Scientist: The starting design is an antibody Fv against the Gammaproteobacteria cell division protein BolA.

Target: METNQVETLLKDALSLDEIIVKANGSHYEVIAVGTCFDGLRRLKREQLIYGPLMDTIKDGTIHAVSIRAFTPDEWQKERKFILPQ

Starting design: VH: EVQLVESGGGLVQPGGSLRLSCAASGFTFSLKTMSWVRQAPGKGLEWVSLILYNGEAYYADSVKGRFIISRDNSKNTLYLQMNSLRAEDTAVYYCARVGSYGAMNVWGQGTTVTVSS VL: DIQLTQSPSFLSASVGDRVTITCRASQGIGKRLAWYQQKPGKAPKLLIYGASNLQSGVPSRFSGSGSGTEFKLTISSLQPEDFATYYCQQSKSLSSITFGQGTRLEIK

Backbone model:
């Protein structure tokens, strides 16, 4: 599955501000920014992202996903440390 | 082609009920957040309700307890069940797809609901 | 609830003019502000999302700016087809969405 297809899928499902998806061999890395994560613990944020991907994971199209989910406020603080300089 | 088509509007007496439908095509409906927005004659836009991909629903205070948003992903259809209708519910009701930043990037053409004695 | 107040409520301008419409939020909404155009008898059309991102298919004469509580929609060179009502919309939380009262733009 193309990384831009995963980006569009998640961005629309969760009405995200930003989404970054990278494929590293058989692993997908997801960075998601949205207000839907406000007040949620890490596991609940991950569940929100896994939900739209579940059928794709079940059919084997996506193998492994690592997730980093941020509110917009958190992302303002963290983006410098996560994105390439 | 991405389309949203509303139906089910009409004339109803105060206290009555109507169910609006919104048929979606050209995109993966089951994975999208959807919304209803209304516009009373000569007035501005008023948000009514929103439903996430996972079925979580939210409502404007003016309709809470009277309106129920729902979705049937197998039919690519969004619904709005409107109960205990009032004259102030008279409006054109639009179905919209919600995208990035919570912006409504696709709209239907609307269906008219008139609540009058 | 987050109130959005648009100014002006009504605007008359000539073809070729630069037009600016302001939207003020009663509390900070970050960049979760959208702009819509609506022509009489038609559904709204998304112009700008995330305060400054131009929606696909929208002419480049439209632009958006701002963050926090004050936002602007600018039409750099007004065209006859830009006669419409313009609305801003906030979505700080998907549980409580509101629209501005609208700005009616007439072409002289």
């Amino acid at each position: 599955m193309e990384t831009n297809q995963v980006e569009t899928l998640l961005k629309d499902a969760l009405s995200l501000d930003e989404i970054i998806v990278k494929a590293n061999g058989s692993h997908y890395e997801v960075i998601a920014v949205g207000t839907c994560f406000d007040g949620l613990r890490r596991l609940k944020r991950e569940q929100l992202i896994y939900g739209p991907l579940m059928d794709t994971i079940k059919d084997g199209t996506i193998h492994a996903v690592s997730i980093r989910a941020f509110t917009p406020d958190e992302w303002q603080k963290e983006r410098k440390f996560i994105l390439p300089q | 082609e991405v389309q949203l088509v509303e139906s089910g509007g009409g004339l109803v007496q105060p206290g009555g009920s109507l169910r609006l439908s919104c048929a979606a095509s050209g995109f993966t409906f089951s994975l999208k957040t959807m919304s209803w927005v209304r516009q009373a004659p000569g007035k501005g836009l008023e948000w009514v309700s929103l439903i996430l991909y996972n079925g979580e629903a939210y409502y404007a205070d003016s309709v809470k307890g009277r309106f129920i948003i729902s979705r049937d992903n197998s039919k690519n259809t969004l619904y709005l069940q409107m109960n205990s209708l009032r004259a102030e519910d008279t409006a054109v009701y639009y179905c919209a797809r919600v995208g990035s930043y919570g912006a409504m990037n696709v709209w239907g053409q609307g269906t008219t609901v008139t609540v009058s004695s | 609830d987050i109130q959005l107040t648009q100014s002006p409520s009504f605007l008359s301008a000539s073809v070729g003019d630069r037009v600016t419409i302001t939207c003020r939020a009663s509390q900070g909404i970050g960049k979760r502000l959208a702009w819509y155009q609506q022509k009489p008898g038609k559904a709204p059309k998304l112009l700008i999302y995330g305060a400054s991102n131009l929606q696909s298919g929208v002419p480049s004469r439209f632009s958006g700016s701002g963050s926090g509580t004050e936002f602007k929609l600018t039409i750099s060179s007004l065209q006859p087809e830009d006669f419409a009502t313009y609305y801003c919309q906030q979505s700080k939380s998907l549980s409580s969405i509101t629209f501005g009262q609208g700005t009616r733009l007439e072409i002289k």

How does it sit?

Colleague: All structures and binding effects here are model predictions, not laboratory measurements. Numbering is sequential along each chain; H: marks the heavy chain, L: the light, and unprefixed residues are the target's. The heavy loops cover a helical surface including Ala13, Leu14 and Pro52, and follow the backbone from Ser15 to Asp17. The light loops meet Ser15, Asp17 and Thr35.

Scientist: True or false: with H:p.Tyr53Phe, the antibody binds less well than the starting baseline.

Colleague: True, it is predicted to bind far less well. In CDR-H2, H:Tyr53 rests against Ala13, Leu14, Gly51 and Pro52 and hydrogen-bonds to the Leu48 backbone. Phenylalanine lacks only the hydroxyl, yet no reliable pose emerges, suggesting that bond matters.

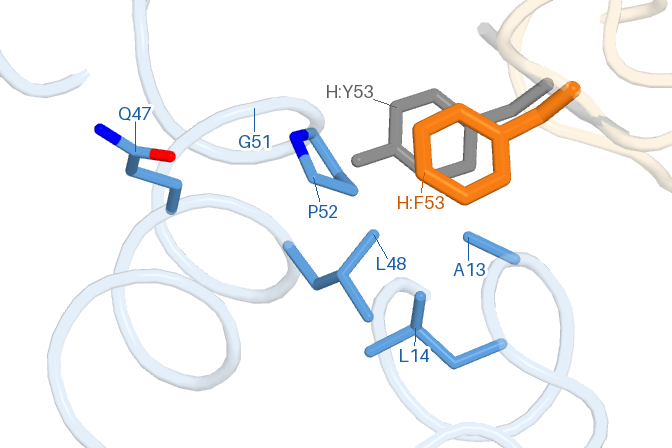
H:p.Tyr53Phe near Leu48 and Pro52, with the old side chain gray, the new one orange and target residues blue. These views use one predicted model apiece and draw its polar contacts as dashes; some don't hold up in repeat predictions, and the text doesn't count them.

Scientist: Rank H:p.Tyr53Asp against the baseline: which binds more strongly?

Colleague: The baseline, by a wide predicted margin. The candidate finds no convincing placement. Aspartate probably falls short of Leu48 and brings charge to a largely nonpolar patch.

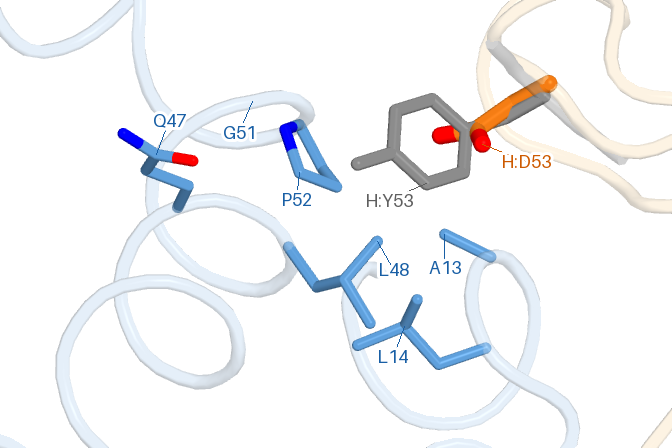
H:p.Tyr53Asp overlaid on the baseline pose, near Leu14 and Leu48.

Scientist: How does H:p.Tyr53Leu change affinity?

Colleague: It probably lowers it sharply, and the pose becomes uncertain. Leucine is hydrophobic but has neither ring nor hydroxyl, so greasiness alone seems insufficient.

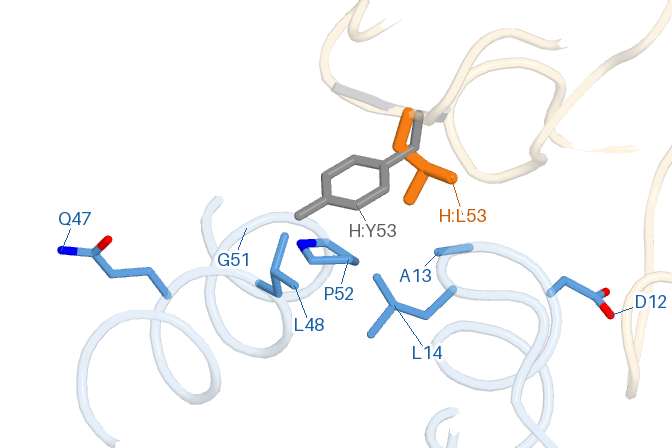
H:p.Tyr53Leu overlaid on the baseline pose, near Ala13, Leu14 and Pro52.

Scientist: Would H:p.Tyr53His make the binder better?

Colleague: Probably not; it looks far worse, with no trustworthy pose. Histidine offers a ring and a hydrogen-bond donor, but presumably lacks tyrosine's reach toward Leu48.

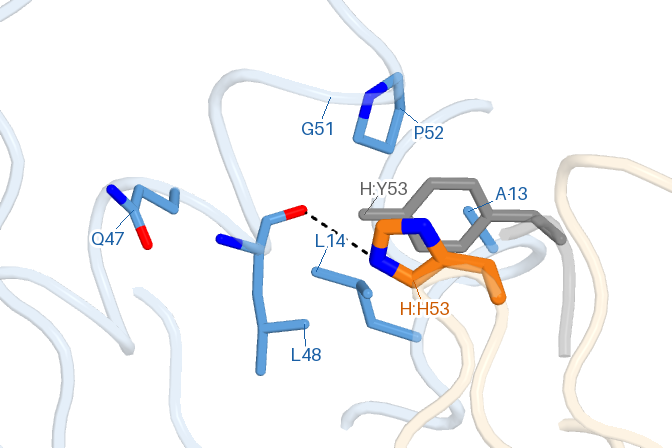
H:p.Tyr53His near Leu48, Gly51 and Pro52.

Scientist: Is L:p.Lys92Arg predicted to strengthen or weaken binding?

Colleague: To strengthen it. This CDR-L3 position keeps its backbone hydrogen bond to Thr35, and arginine adds a salt bridge to Asp38. Its longer side chain and broad charged tip probably reach that carboxylate more easily. This candidate becomes the baseline.

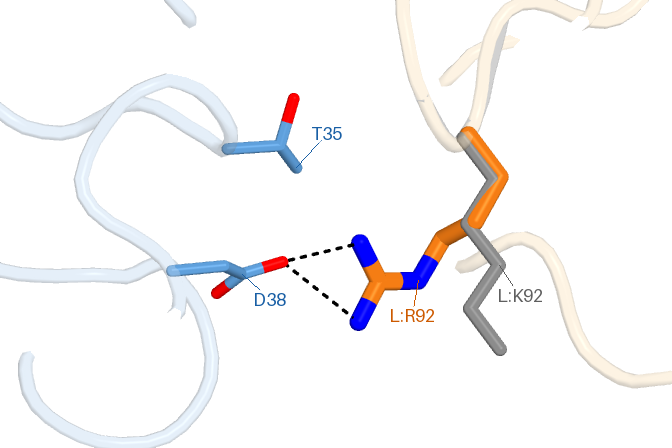
L:p.Lys92Arg with Thr35 and Asp38.

Scientist: How would you describe the impact of H:p.Leu52Ile on binding?

Colleague: Positive, most likely. Neither residue touches the target consistently, so contacts don't explain it. Isoleucine's branching might steady CDR-H2 beside H:Tyr53, but that is conjecture. The change joins the baseline.

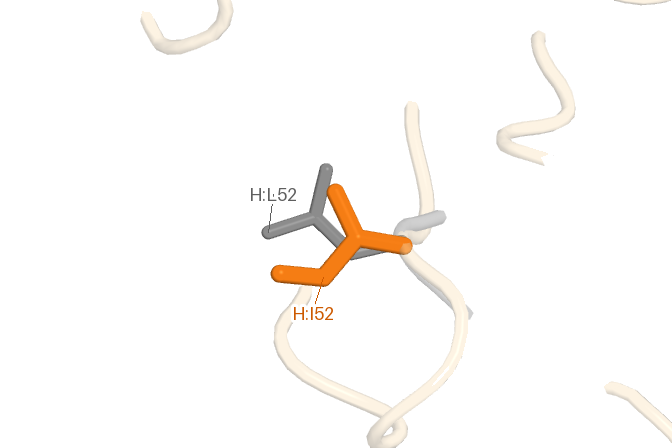
H:p.Leu52Ile, with no target residue close enough to draw.

Scientist: True or false: L:p.Arg32Tyr leaves binding weaker than the baseline's.

Colleague: True, much weaker in the prediction. In CDR-L1, L:Arg32 lies against Asp17 and Thr35, forms a salt bridge with Asp17, and hydrogen-bonds to Thr35 and the Ser15 backbone. Tyrosine yields no dependable pose, plausibly because a neutral ring cannot sustain that network.

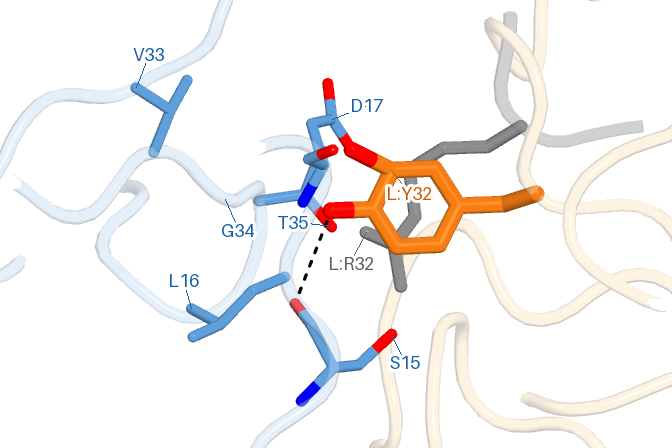
L:p.Arg32Tyr near Ser15, Asp17 and Thr35.

Scientist: Which binds more strongly, H:p.Tyr53Thr or the baseline?

Colleague: The baseline is expected to, by far, and the candidate's placement is unresolved. Threonine has a hydroxyl, but on a stub probably too short to reach Leu48 or cover Gly51 and Pro52.

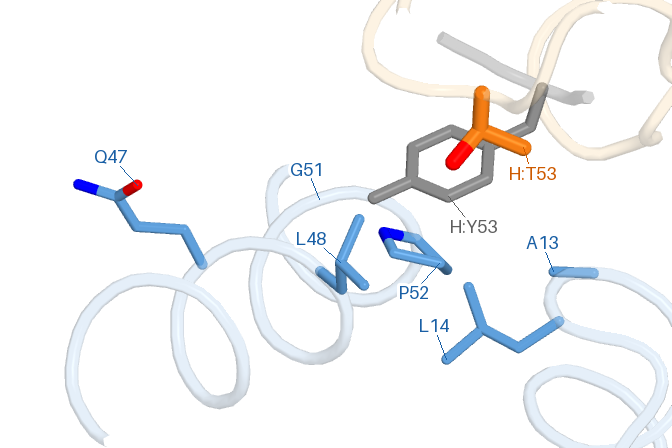
H:p.Tyr53Thr near Leu48, Gly51 and Pro52.

Scientist: What does H:p.Tyr101Arg do to affinity?

Colleague: It probably lowers it. Like tyrosine, arginine at this CDR-H3 position hydrogen-bonds to the backbone of Ser15, Leu16 and Asp17 and leans on Asp17. H:Ser100 even gains a bond to the Leu16 backbone. However, the new positive charge sits near Lys11, and repulsion may outweigh that gain.

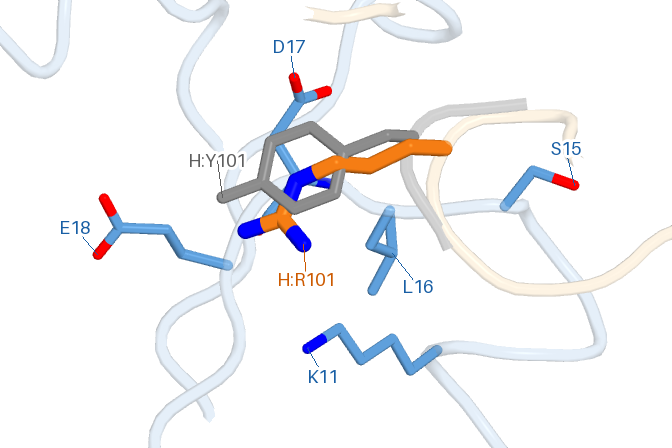
H:p.Tyr101Arg with Lys11, Leu16 and Asp17.

Scientist: Would H:p.Thr33Ile improve the binder?

Colleague: Probably, yes. This CDR-H1 position trades a hydrogen bond to the Ala13 backbone for packing against Ala13, Leu14 and Ser15, so nonpolar bulk appears to suit it. Bonds to Ser15 also shift: H:Gly102 and L:Arg32 each gain one, while H:Tyr101 loses its backbone bond there. This is the new baseline.

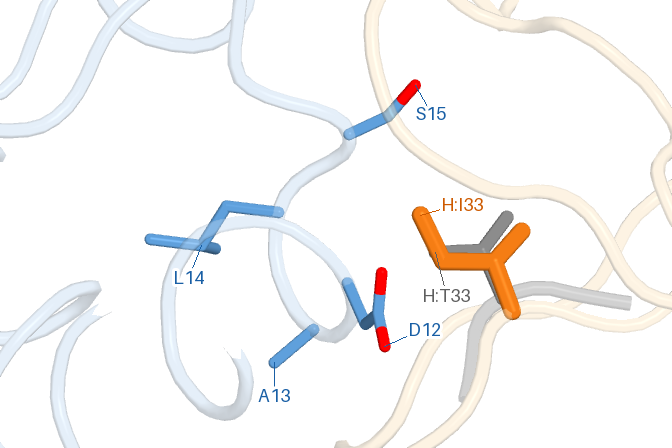
H:p.Thr33Ile with Ala13, Leu14 and Ser15.

Scientist: Should H:p.Gly99Ser strengthen or weaken binding?

Colleague: Neither; predicted binding stays about the same. Serine retains this CDR-H3 position's backbone bond to Ser15 and adds a hydrogen bond to Asp12, which may merely replace bonds to water. The baseline keeps glycine.

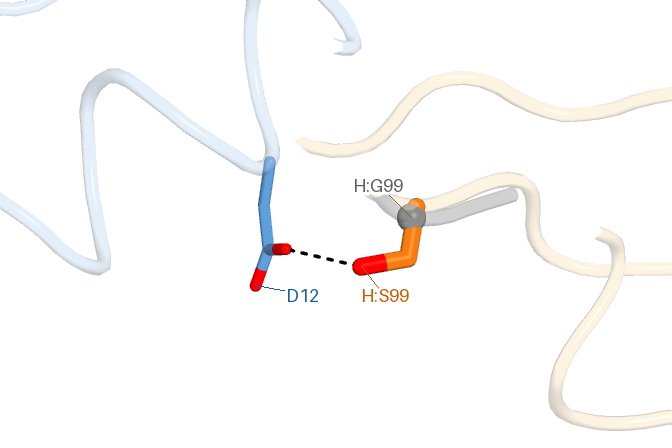
H:p.Gly99Ser with Asp12.

Scientist: What impact does H:p.Ser100Ala have on binding?

Colleague: Negligible, most likely. Both residues nestle against Lys11, so the hydroxyl seems dispensable. The baseline stands.

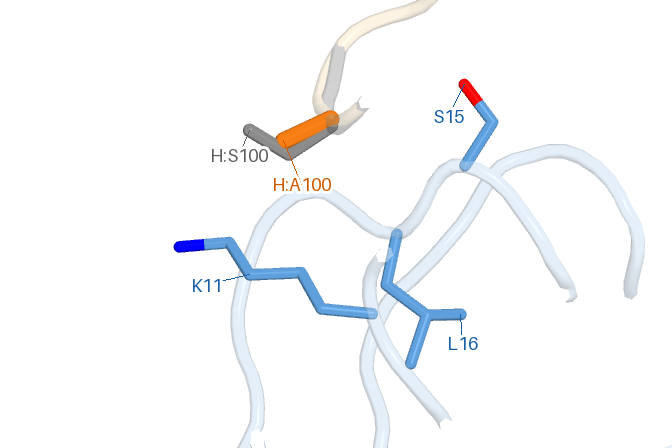
H:p.Ser100Ala near Lys11, Ser15 and Leu16.

Scientist: True or false: with L:p.Ser93Pro, the antibody no longer matches the baseline's binding.

Colleague: True, it is modelled as far weaker. Serine only grazes Thr35, and proline makes no lasting contact. Next door, L:Arg92 loses its backbone bond to Thr35, despite gaining packing there and a salt bridge to Asp73. Proline's rigid ring may distort CDR-L3.

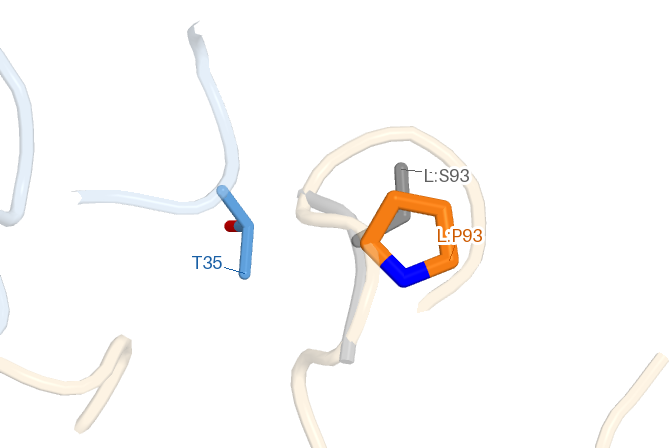
L:p.Ser93Pro near Thr35.

Scientist: How does L:p.Arg32Ile rank against the baseline?

Colleague: The baseline's predicted binding is far stronger, and the candidate has no credible pose. Isoleucine cannot reproduce arginine's salt bridge to Asp17 or hydrogen bonds to Ser15. As with tyrosine, losing the charged, hydrogen-bonding tip is the likely cause.

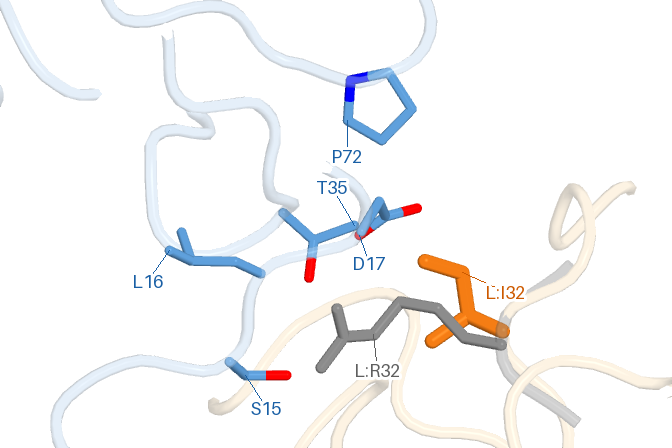
L:p.Arg32Ile near Ser15, Asp17 and Thr35.

Scientist: How does H:p.Gly99Arg affect affinity?

Colleague: It probably leaves it unchanged. The backbone bond to Ser15 persists and H:Tyr101 regains its own, but arginine forms no salt bridge with nearby Asp12. As with serine, the backbone seems to be what counts. Glycine stays.

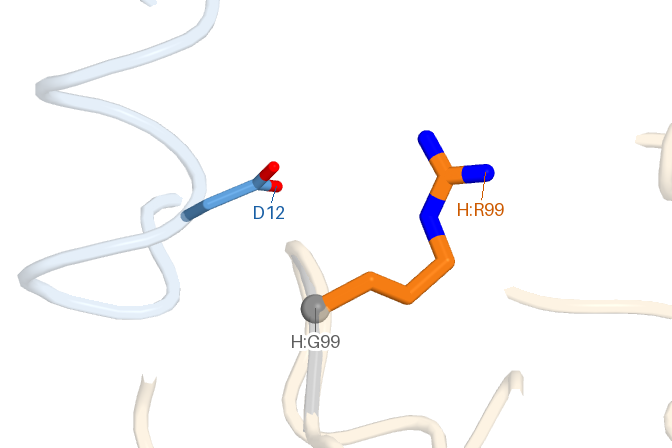
H:p.Gly99Arg near Asp12.

Scientist: Which design comes out best overall?

Colleague: The one combining L:p.Lys92Arg, H:p.Leu52Ile and H:p.Thr33Ile. It is predicted to bind far better than the start, with a confidently modelled interface.

Final design: VH: EVQLVESGGGLVQPGGSLRLSCAASGFTFSLKIMSWVRQAPGKGLEWVSLIIYNGEAYYADSVKGRFIISRDNSKNTLYLQMNSLRAEDTAVYYCARVGSYGAMNVWGQGTTVTVSS VL: DIQLTQSPSFLSASVGDRVTITCRASQGIGKRLAWYQQKPGKAPKLLIYGASNLQSGVPSRFSGSGSGTEFKLTISSLQPEDFATYYCQQSRSLSSITFGQGTRLEIK

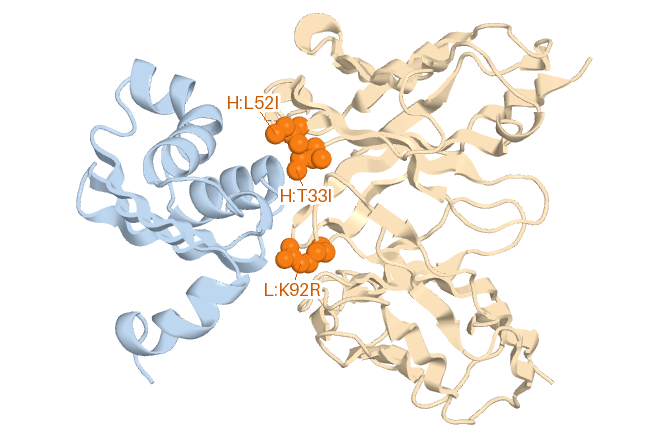
The final complex, with the target pale blue, the binder pale orange and side chains that differ from the start as orange spheres.

Scientist: So what does this target want from a binder?

Colleague: The predictions favor two anchors: tyrosine at H:53, covering Leu14, Gly51 and Pro52 while bonding to the Leu48 backbone, and arginine at L:32, engaging Ser15 and Asp17. They also favor isoleucine at H:33 against Ala13 through Ser15, arginine at L:92 for Asp38, and isoleucine at H:52 for unclear reasons. CDR-H3 grips largely through backbone bonds, and H:99 and H:100 tolerate the changes tried. The predictions argue against replacing either anchor, placing positive charge at H:101 near Lys11, or putting proline at L:93.